The target is the transposon-transfer assisting protein from Bacillota.

Target sequence: MMDLAMNFDADECLVTAMFDKGNRNDTMEAIDHIIPFLKGDADMIGLVCNTIRKLFCMSDEGYEVFLMDLEEYKMELEEEEEE

Starting antibody Fv, numbered sequentially along each chain: VH: EVQLVESGGGLVQPGGSLRLSCAASGFTFSDYYMNWVRQAPGKGLEWVGEIKRKGDGGTTHYAESVKGRFTISRDDSKNSLYLQMNSLKTEDTAVYYCARGVIEYDDGNFIIDVGDPWGQGTTVTVSS VL: DIVMTQTPLSLSVTPGQPASISCKSSQSVVKNSFITLLNWVLQKPGQSPQRLIYEASNRASGVPDRFSGSGSGTDFTLKISRVEAEDVGVYYCMQSKDLYTFGQGTKLEIK

The two are predicted to dock like this:
């Protein structure tokens, strides 16, 4: 599906950037790993599940392109950690 | 107006070979997984194999019953899917469908399906 | 390989009455803890198969709301609240978690 990156909102981009492992499948697995720790937080479970669903639909080649869009979010996450 | 049209079915003897084609129209063929599914007379549906979309490397997987004998290929420039069937057996007698694989996310709907749409089918009969 | 087992294999139903078809998988068809890769496919007499239900419970476009899917993990059900003559055909469940596997099919006929 064309333009899957246009379907990611800012929070989904941040989740993807936070757990990115350089390829689509490893990233999805990293995000999936946190789901058991989110019990009781329906909004966060919803965000994480939607992010994984969108990544699943993306091609591997599409994810490589999407990583370029994630650079700004990775920089934002580094800045927040310095606080 | 997405359409899939199979052709190339016919009568062959056991041990023979046959090549099926599937002509696709109405969509960007290279963006989709494609599948072959068959149905023996009076029997249920059986998945035969897949070929991945271009973005995922275009690799293939097969049902165990056909592995080593059948080869799936695609020509994205011709919007065409192929099934080369070698060493045919009587149990390969079936109607063969091509089906457009679906991996989609749209407005909260998540669809993973072997076929949408399916073609009309082409009949292969393996008999001595 | 994930084996899909349907029951019953045949149904004969009076028009207007409900119908229910069970599908059981030999392994969970849930991927990544939450993606349920279970579909229902209908093959009407003389026609090619068509998608009816995806992700266990979502109706495909154009499918009447008298069709509903439910279930989780390994146990799934397709229900038709009020069977109509146009509903005749063979219903298949199909998993798409690990390649693809169909159930044996359930033939629905009108009494």
């Amino acid at each position: 599906m064309m333009d899957l990156a246009m379907n990611f909102d800012a929070d989904e981009c941040l989740v993807t950037a936070m757990f990115d492992k350089g390829n689509r499948n490893d990233t999805m697995e990293a995000i999936d790993h946190i789901i058991p720790f989110l019990k009781g937080d329906a909004d966060m479970i919803g965000l994480v599940c939607n992010t994984i669903r969108k990544l699943f639909c993306m091609s591997d080649e599409g994810y490589e392109v999407f990583l370029m869009d994630l650079e700004e979010y990775k920089m934002e996450l580094e800045e927040e950690e310095e606080e | 107006e997405v359409q899939l049209v199979e052709s190339g079915g016919g009568l062959v003897q056991p041990g023979g070979s046959l090549r099926l084609s599937c002509a696709a129209s109405g969509f960007t063929f290279s963006d989709y997984y494609m599948n072959w599914v068959r149905q023996a007379p009076g029997k249920g549906l059986e998945w035969v194999g897949e070929i991945k979309r271009k973005g995922d490397g275009g690799t293939t997987h097969y049902a165990e019953s056909v592995k080593g004998r059948f080869t799936i290929s695609r020509d994205d420039s011709k919007n065409s899917l192929y099934l080369q069937m070698n060493s045919l057996k009587t149990e390969d007698t079936a109607v063969y469908y091509c089906a457009r694989g679906v991996i989609e996310y749209d407005d909260g709907n998540f669809i993973i399906d072997v076929g949408d749409p399916w073609g009309q089918g082409t009949t292969v009969t393996v008999s001595s | 390989d994930i084996v899909m087992t349907q029951t019953p294999l045949s149904l004969s139903v009076t028009p207007g009455q409900p119908a229910s078809i069970s599908c059981k998988s030999s392994q969970s068809v849930v991927k990544n803890s939450f993606i349920t890769l279970l579909n229902w496919v209908l093959q009407k007499p003389g026609q090619s198969p068509q998608r009816l239900i995806y992700e266990a419970s979502n109706r495909a476009s154009g499918v009447p709301d008298r069709f509903s899917g439910s279930g989780s993990g390994t146990d799934f059900t397709l229900k038709i609240s009020r069977v109509e003559a146009e509903d005749v055909g063979v219903y298949y469940c199909m998993q798409s978690k690990d390649l693809y596997t169909f159930g044996q099919g359930t033939k629905l006929e009108i009494k």

Every structure and binding outcome here is computed, and none is measured.

## Mutant 1: VH G108→L

Let's begin in CDR-H3, where VH G108 has no stable contact with the target. Following G108→L, the binder is predicted to bind less tightly than the starting design, which remains our template, the best design so far. The mutant cannot be placed on the target with confidence. Perhaps the loop needs glycine's flexibility, or has no room for a leucine.

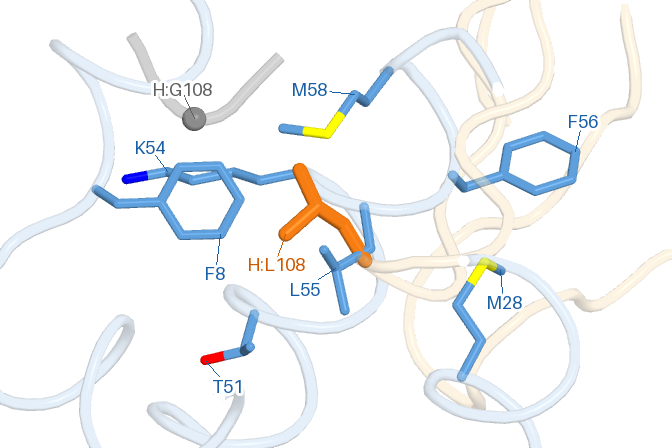
VH G108→L is overlaid on the template's pose, with the old residue in gray, the new one in orange, and target residues including K54, L55 and F56 in blue. Throughout, dashed lines are the polar contacts of just the one model drawn; a bond that most other predictions lack is treated as absent in the text.

## Mutant 2: VH G108→M

The same glycine now becomes methionine, which is unbranched and more pliable than leucine. Carrying G108→M, the binder is expected to attach less firmly. Again no reliable complex emerges. Two differently shaped hydrophobic side chains both lose to glycine, which suggests that small size or backbone freedom matters here.

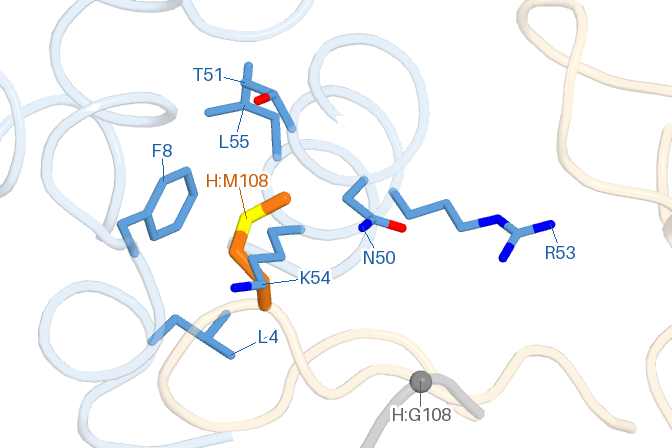
VH G108→M is overlaid on the template's pose, near target N50, T51, R53 and K54.

## Mutant 3: VH E104→L + Y105→E

Next come two neighbors in CDR-H3. VH E104 only grazes target C57, while VH Y105 lies against target R53, K54 and C57. With this pair of mutations, binding is expected to decrease relative to the template.

We have no dependable pose to inspect. Glutamate might seem a good partner for arginine and lysine, but it gives up the ring that rests against their long side chains. That is a plausible cost, though we cannot separate it from the change at VH 104.

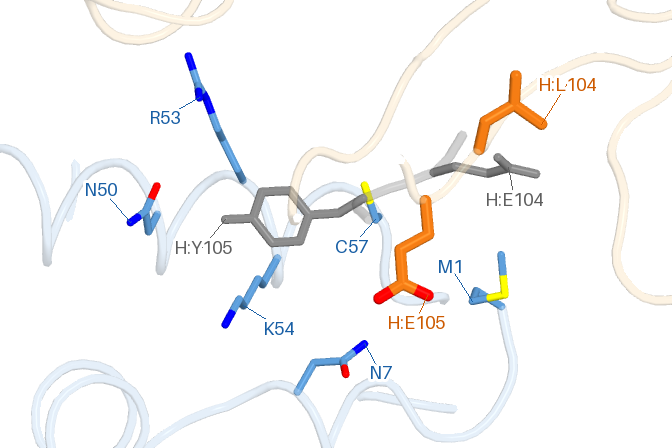
VH E104→L + Y105→E is overlaid on the template's pose, beside target R53, K54 and C57.

## Mutant 4: VL S96→G

Over in CDR-L3, VL S96 makes no consistent contact with the target. In this binder, S96→G boosts predicted binding, and the mutant becomes our template. The glycine makes no consistent contact either, so the contacts do not explain the gain. An indirect effect on loop shape is one possibility.

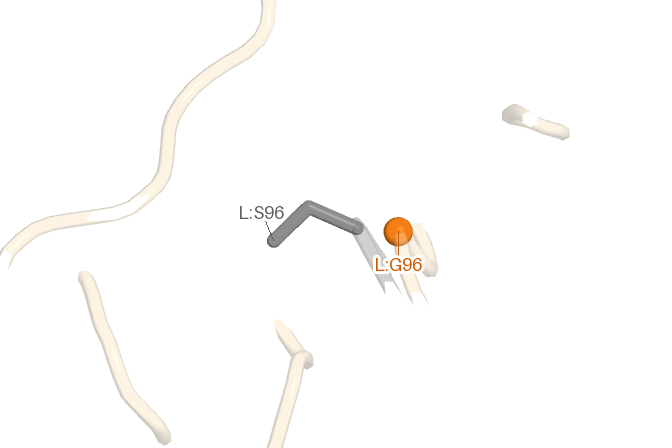
VL S96→G is shown, with no target residue close enough to draw.

## Mutant 5: VH D56→G

In CDR-H2, VH D56 forms a salt bridge with target R24 and rests on S59. It also hydrogen-bonds to the backbone of target D60, while sitting near that residue's negative charge. After D56→G, predicted binding deteriorates sharply.

The binder's position on the target becomes uncertain. Glycine removes any repulsion between the two aspartates, but the salt bridge and hydrogen bond are probably worth much more than that relief.

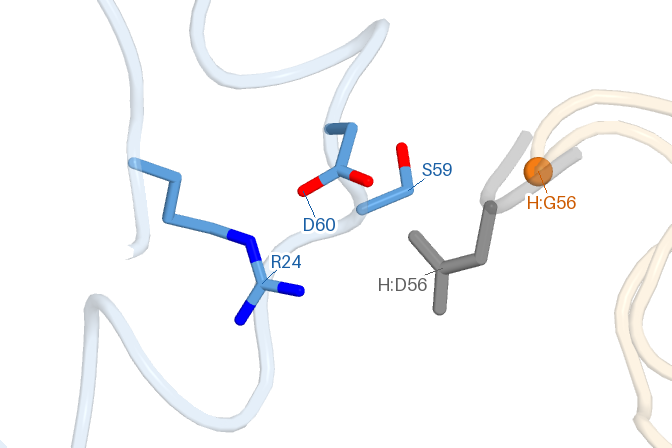
VH D56→G is overlaid on the template's pose, with target R24, S59 and D60.

## Mutant 6: VL F34→M

Now we turn to CDR-L1, where VL F34 sits on a helical patch of the target formed by I35, C49, I52 and R53. Following F34→M, the binder is predicted to bind far less tightly, and it finds no convincing pose. Methionine is still hydrophobic, so that property alone seems insufficient. Its long, flexible chain may fit this patch less well than a more rigid group does.

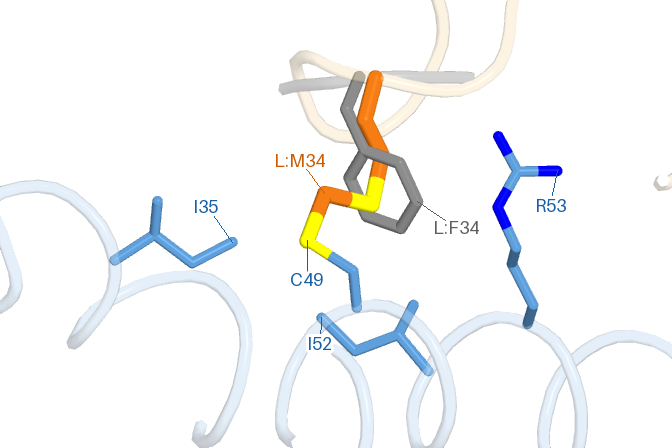
VL F34→M is shown against target I35, C49, I52 and R53.

## Mutant 7: VL S33→E

One residue back, VL S33 hydrogen-bonds to target D32. Carrying S33→E, the binder is expected to attach much less firmly. There is no trustworthy complex to read, but the chemistry suggests a reason: a small hydroxyl that can donate a hydrogen bond gives way to a larger, negative side chain, right beside a negative aspartate.

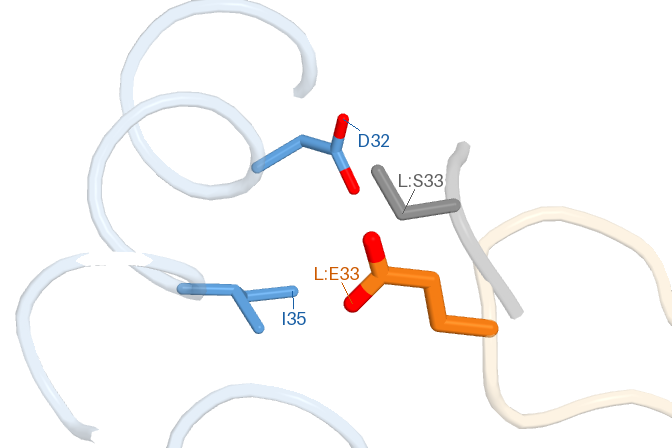
VL S33→E is shown with target D32 and I35.

## Mutant 8: VH F110→E

Back in CDR-H3, the ring of VH F110 presses against target R53, F56 and C57. Once F110→E is in place, binding is expected to fall steeply relative to the template. The mutant has no well-defined placement. Glutamate could in principle pair with target R53, but it probably cannot replace the ring's packing, and burying a charge beside target F56 would be costly.

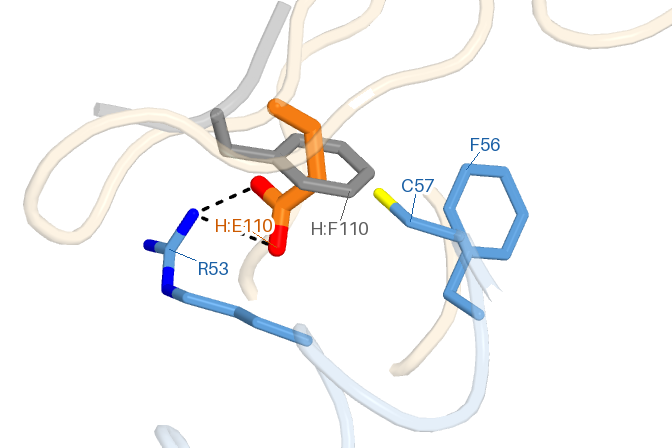
VH F110→E is shown with target R53, F56 and C57.

## Mutant 9: VL E55→D

VL E55, in CDR-L2, makes a salt bridge with target R53. Aspartate keeps the charge and shortens the side chain by one carbon. In this binder, E55→D greatly reduces predicted binding. With no reliable pose we can only infer the cause, but reach is the natural candidate: the shorter acid may no longer meet the arginine.

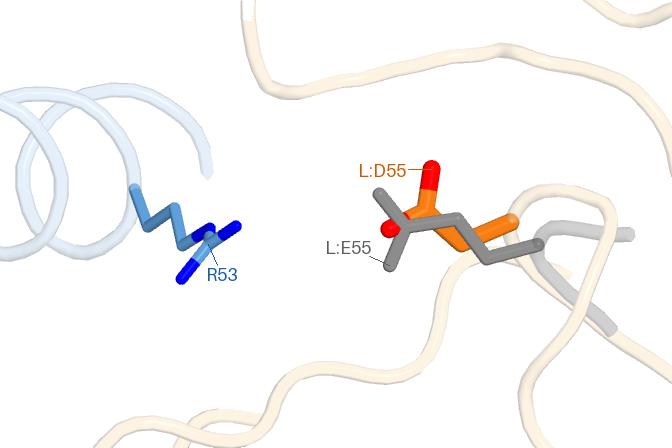
VL E55→D is shown beside target R53.

## Mutant 10: VH I103→Q

VH I103, in CDR-H3, nestles against target F56 and C57. After I103→Q, modelled binding weakens, so we keep the isoleucine. The glutamine only brushes those two residues. Its polar amide is probably a poor substitute for a branched hydrocarbon on this nonpolar surface.

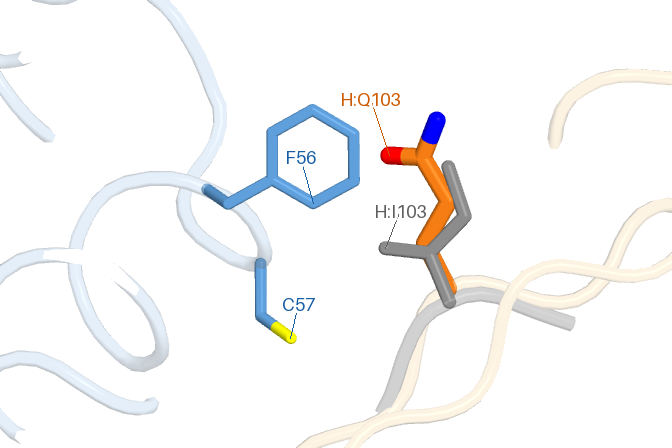
VH I103→Q is shown with target F56 and C57.

## Mutant 11: VL N32→Y

In CDR-L1, VL N32 leans on target I52. Following N32→Y, the binder is predicted to bind more tightly, and this mutation joins VL S96→G in the template.

The tyrosine keeps the contact with target I52 and also reaches M28, E29, D32 and F56. Its broad ring spans two helical stretches of the target, and covering that surface, which asparagine leaves unused, is the likely source of the gain.

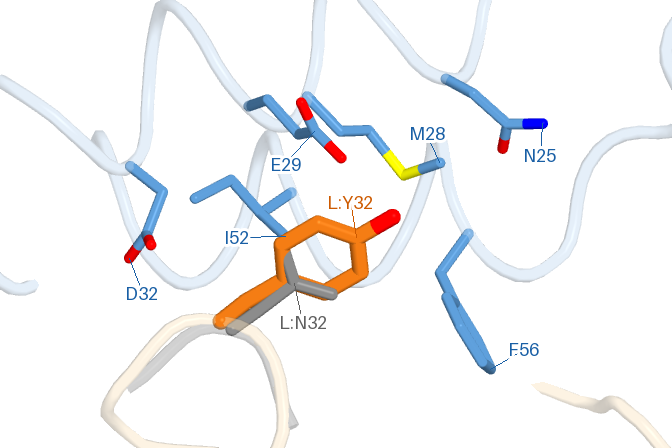
VL N32→Y is shown among target M28, E29, D32, I52 and F56.

## Mutant 12: VH G101→V + VL F34→V

Here both chains change. VH G101, in CDR-H3, has no lasting target contact, and VL F34 is the ring we saw on target I35, C49, I52 and R53. Carrying both valines, the binder is expected to attach more firmly, and both go into the template.

VH V101 still has no lasting contact. VL V34 touches target C49 and I52 and makes a backbone hydrogen bond to R53. The surroundings shift too: VL I35 now settles against target R53 and F56, while VH Y105 loses target R53, and VH F110 and VL K31 both lose target F56. A compact, branched valine may let CDR-L1 seat itself in a way methionine does not. But the template has changed since the methionine mutant, and neither valine is tested alone, so the credit belongs to the pair.

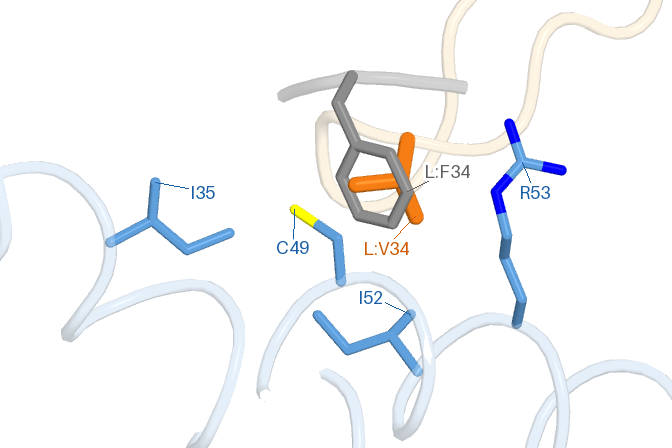
VL F34→V is shown with target I35, C49, I52 and R53.

## Mutant 13: VH E104→N

We return to VH E104 and its glancing contact with target C57. With E104→N, binding is expected to stay about level with the template, which keeps its glutamate. Asparagine skims C57 just as lightly, so the charge seems to matter little. That hints at VH Y105→E as the costly half of mutant 3, although leucine at VH 104 need not behave like asparagine.

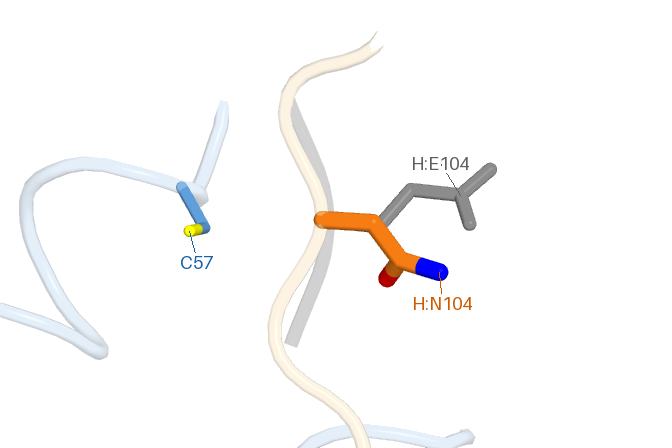
VH E104→N is shown beside target C57.

## Mutant 14: VH F29→V

VH F29 lies in CDR-H1 and has no regular contact with the target. In this binder, F29→V does not appreciably alter predicted binding, and the template stands. The valine does not engage the target either, which may explain the indifference. Elsewhere, VH F110 regains its contact with target F56, without evident benefit.

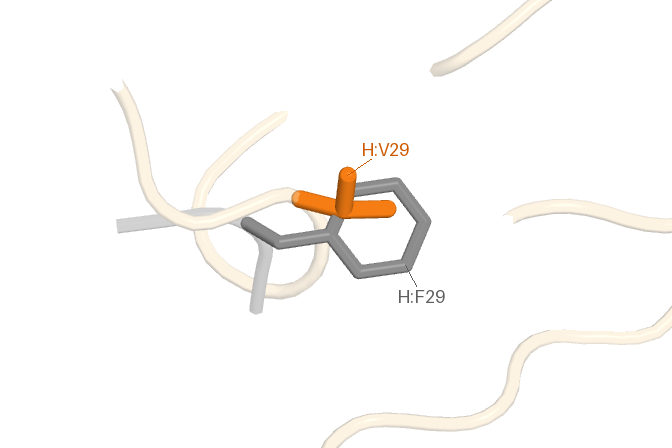
VH F29→V is shown, with no target residue near enough to include.

## Mutant 15: VH F110→Y

In the current template, VH F110 rests on target R53 and C57. After F110→Y, computed binding remains comparable, and we stay with phenylalanine. Tyrosine touches the same two residues. Set beside the glutamate mutant, this suggests that the position favors an aromatic ring and tolerates an added hydroxyl.

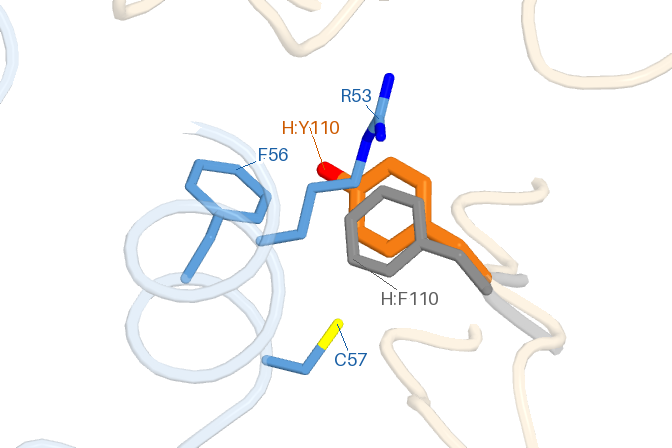
VH F110→Y is shown with target R53, F56 and C57.

## Mutant 16: VH D106→F

VH D106 sits in CDR-H3 without a steady partner on the target. Following D106→F, the binder is predicted to bind about as tightly as the template, so the mutation is not kept. The phenylalanine finds no steady partner either. Presumably a large ring adds little where it has no target surface to cover.

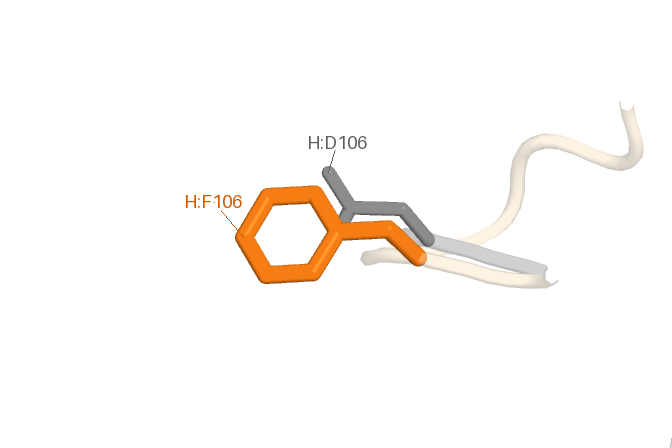
VH D106→F is shown, with no target residue within drawing range.

## What the target wants

The best design overall is mutant 12, which carries VH G101→V + VL N32→Y + VL F34→V + VL S96→G. It is predicted to bind far better than the starting design, and its interface is modelled with confidence.

Its sequence: VH: EVQLVESGGGLVQPGGSLRLSCAASGFTFSDYYMNWVRQAPGKGLEWVGEIKRKGDGGTTHYAESVKGRFTISRDDSKNSLYLQMNSLKTEDTAVYYCARVVIEYDDGNFIIDVGDPWGQGTTVTVSS VL: DIVMTQTPLSLSVTPGQPASISCKSSQSVVKYSVITLLNWVLQKPGQSPQRLIYEASNRASGVPDRFSGSGSGTDFTLKISRVEAEDVGVYYCMQGKDLYTFGQGTKLEIK

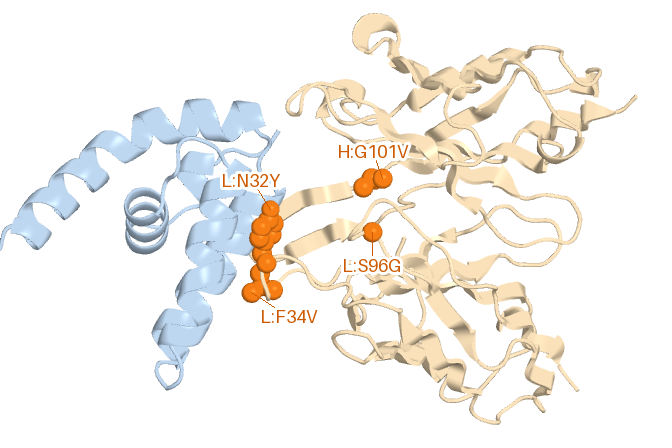
The whole final complex is shown with the target in pale blue, the binder in pale orange, and the side chains that differ from the start as orange spheres.

So what do we take away? The predictions favor nonpolar cover over the target's helical surface from C49 to C57. CDR-H3 supplies it with isoleucines at VH 103 and 112, tyrosine at VH 105, and phenylalanine or tyrosine at VH 110. CDR-L1 adds a broad tyrosine at VL 32, which reaches across to target M28, E29 and D32, and aliphatic side chains at VL 34, 35 and 37. Valine at VL 34 is favored in company with valine at VH 101.

Around that core, the predictions favor closely matched polar partners: aspartate at VH 56 for target R24, serine at VL 33 for target D32, and the full length of glutamate at VL 55 for target R53. They also prefer glycine at VH 108 and VL 96, although neither makes a steady contact.

They argue against removing or shortening those salt-bridging acids, putting a negative charge beside target D32, and trading the hydrophobic side chains on target F56 and C57 for an amide or an acid. Bulk at VH 108 and a flexible methionine at VL 34 are disfavored as well.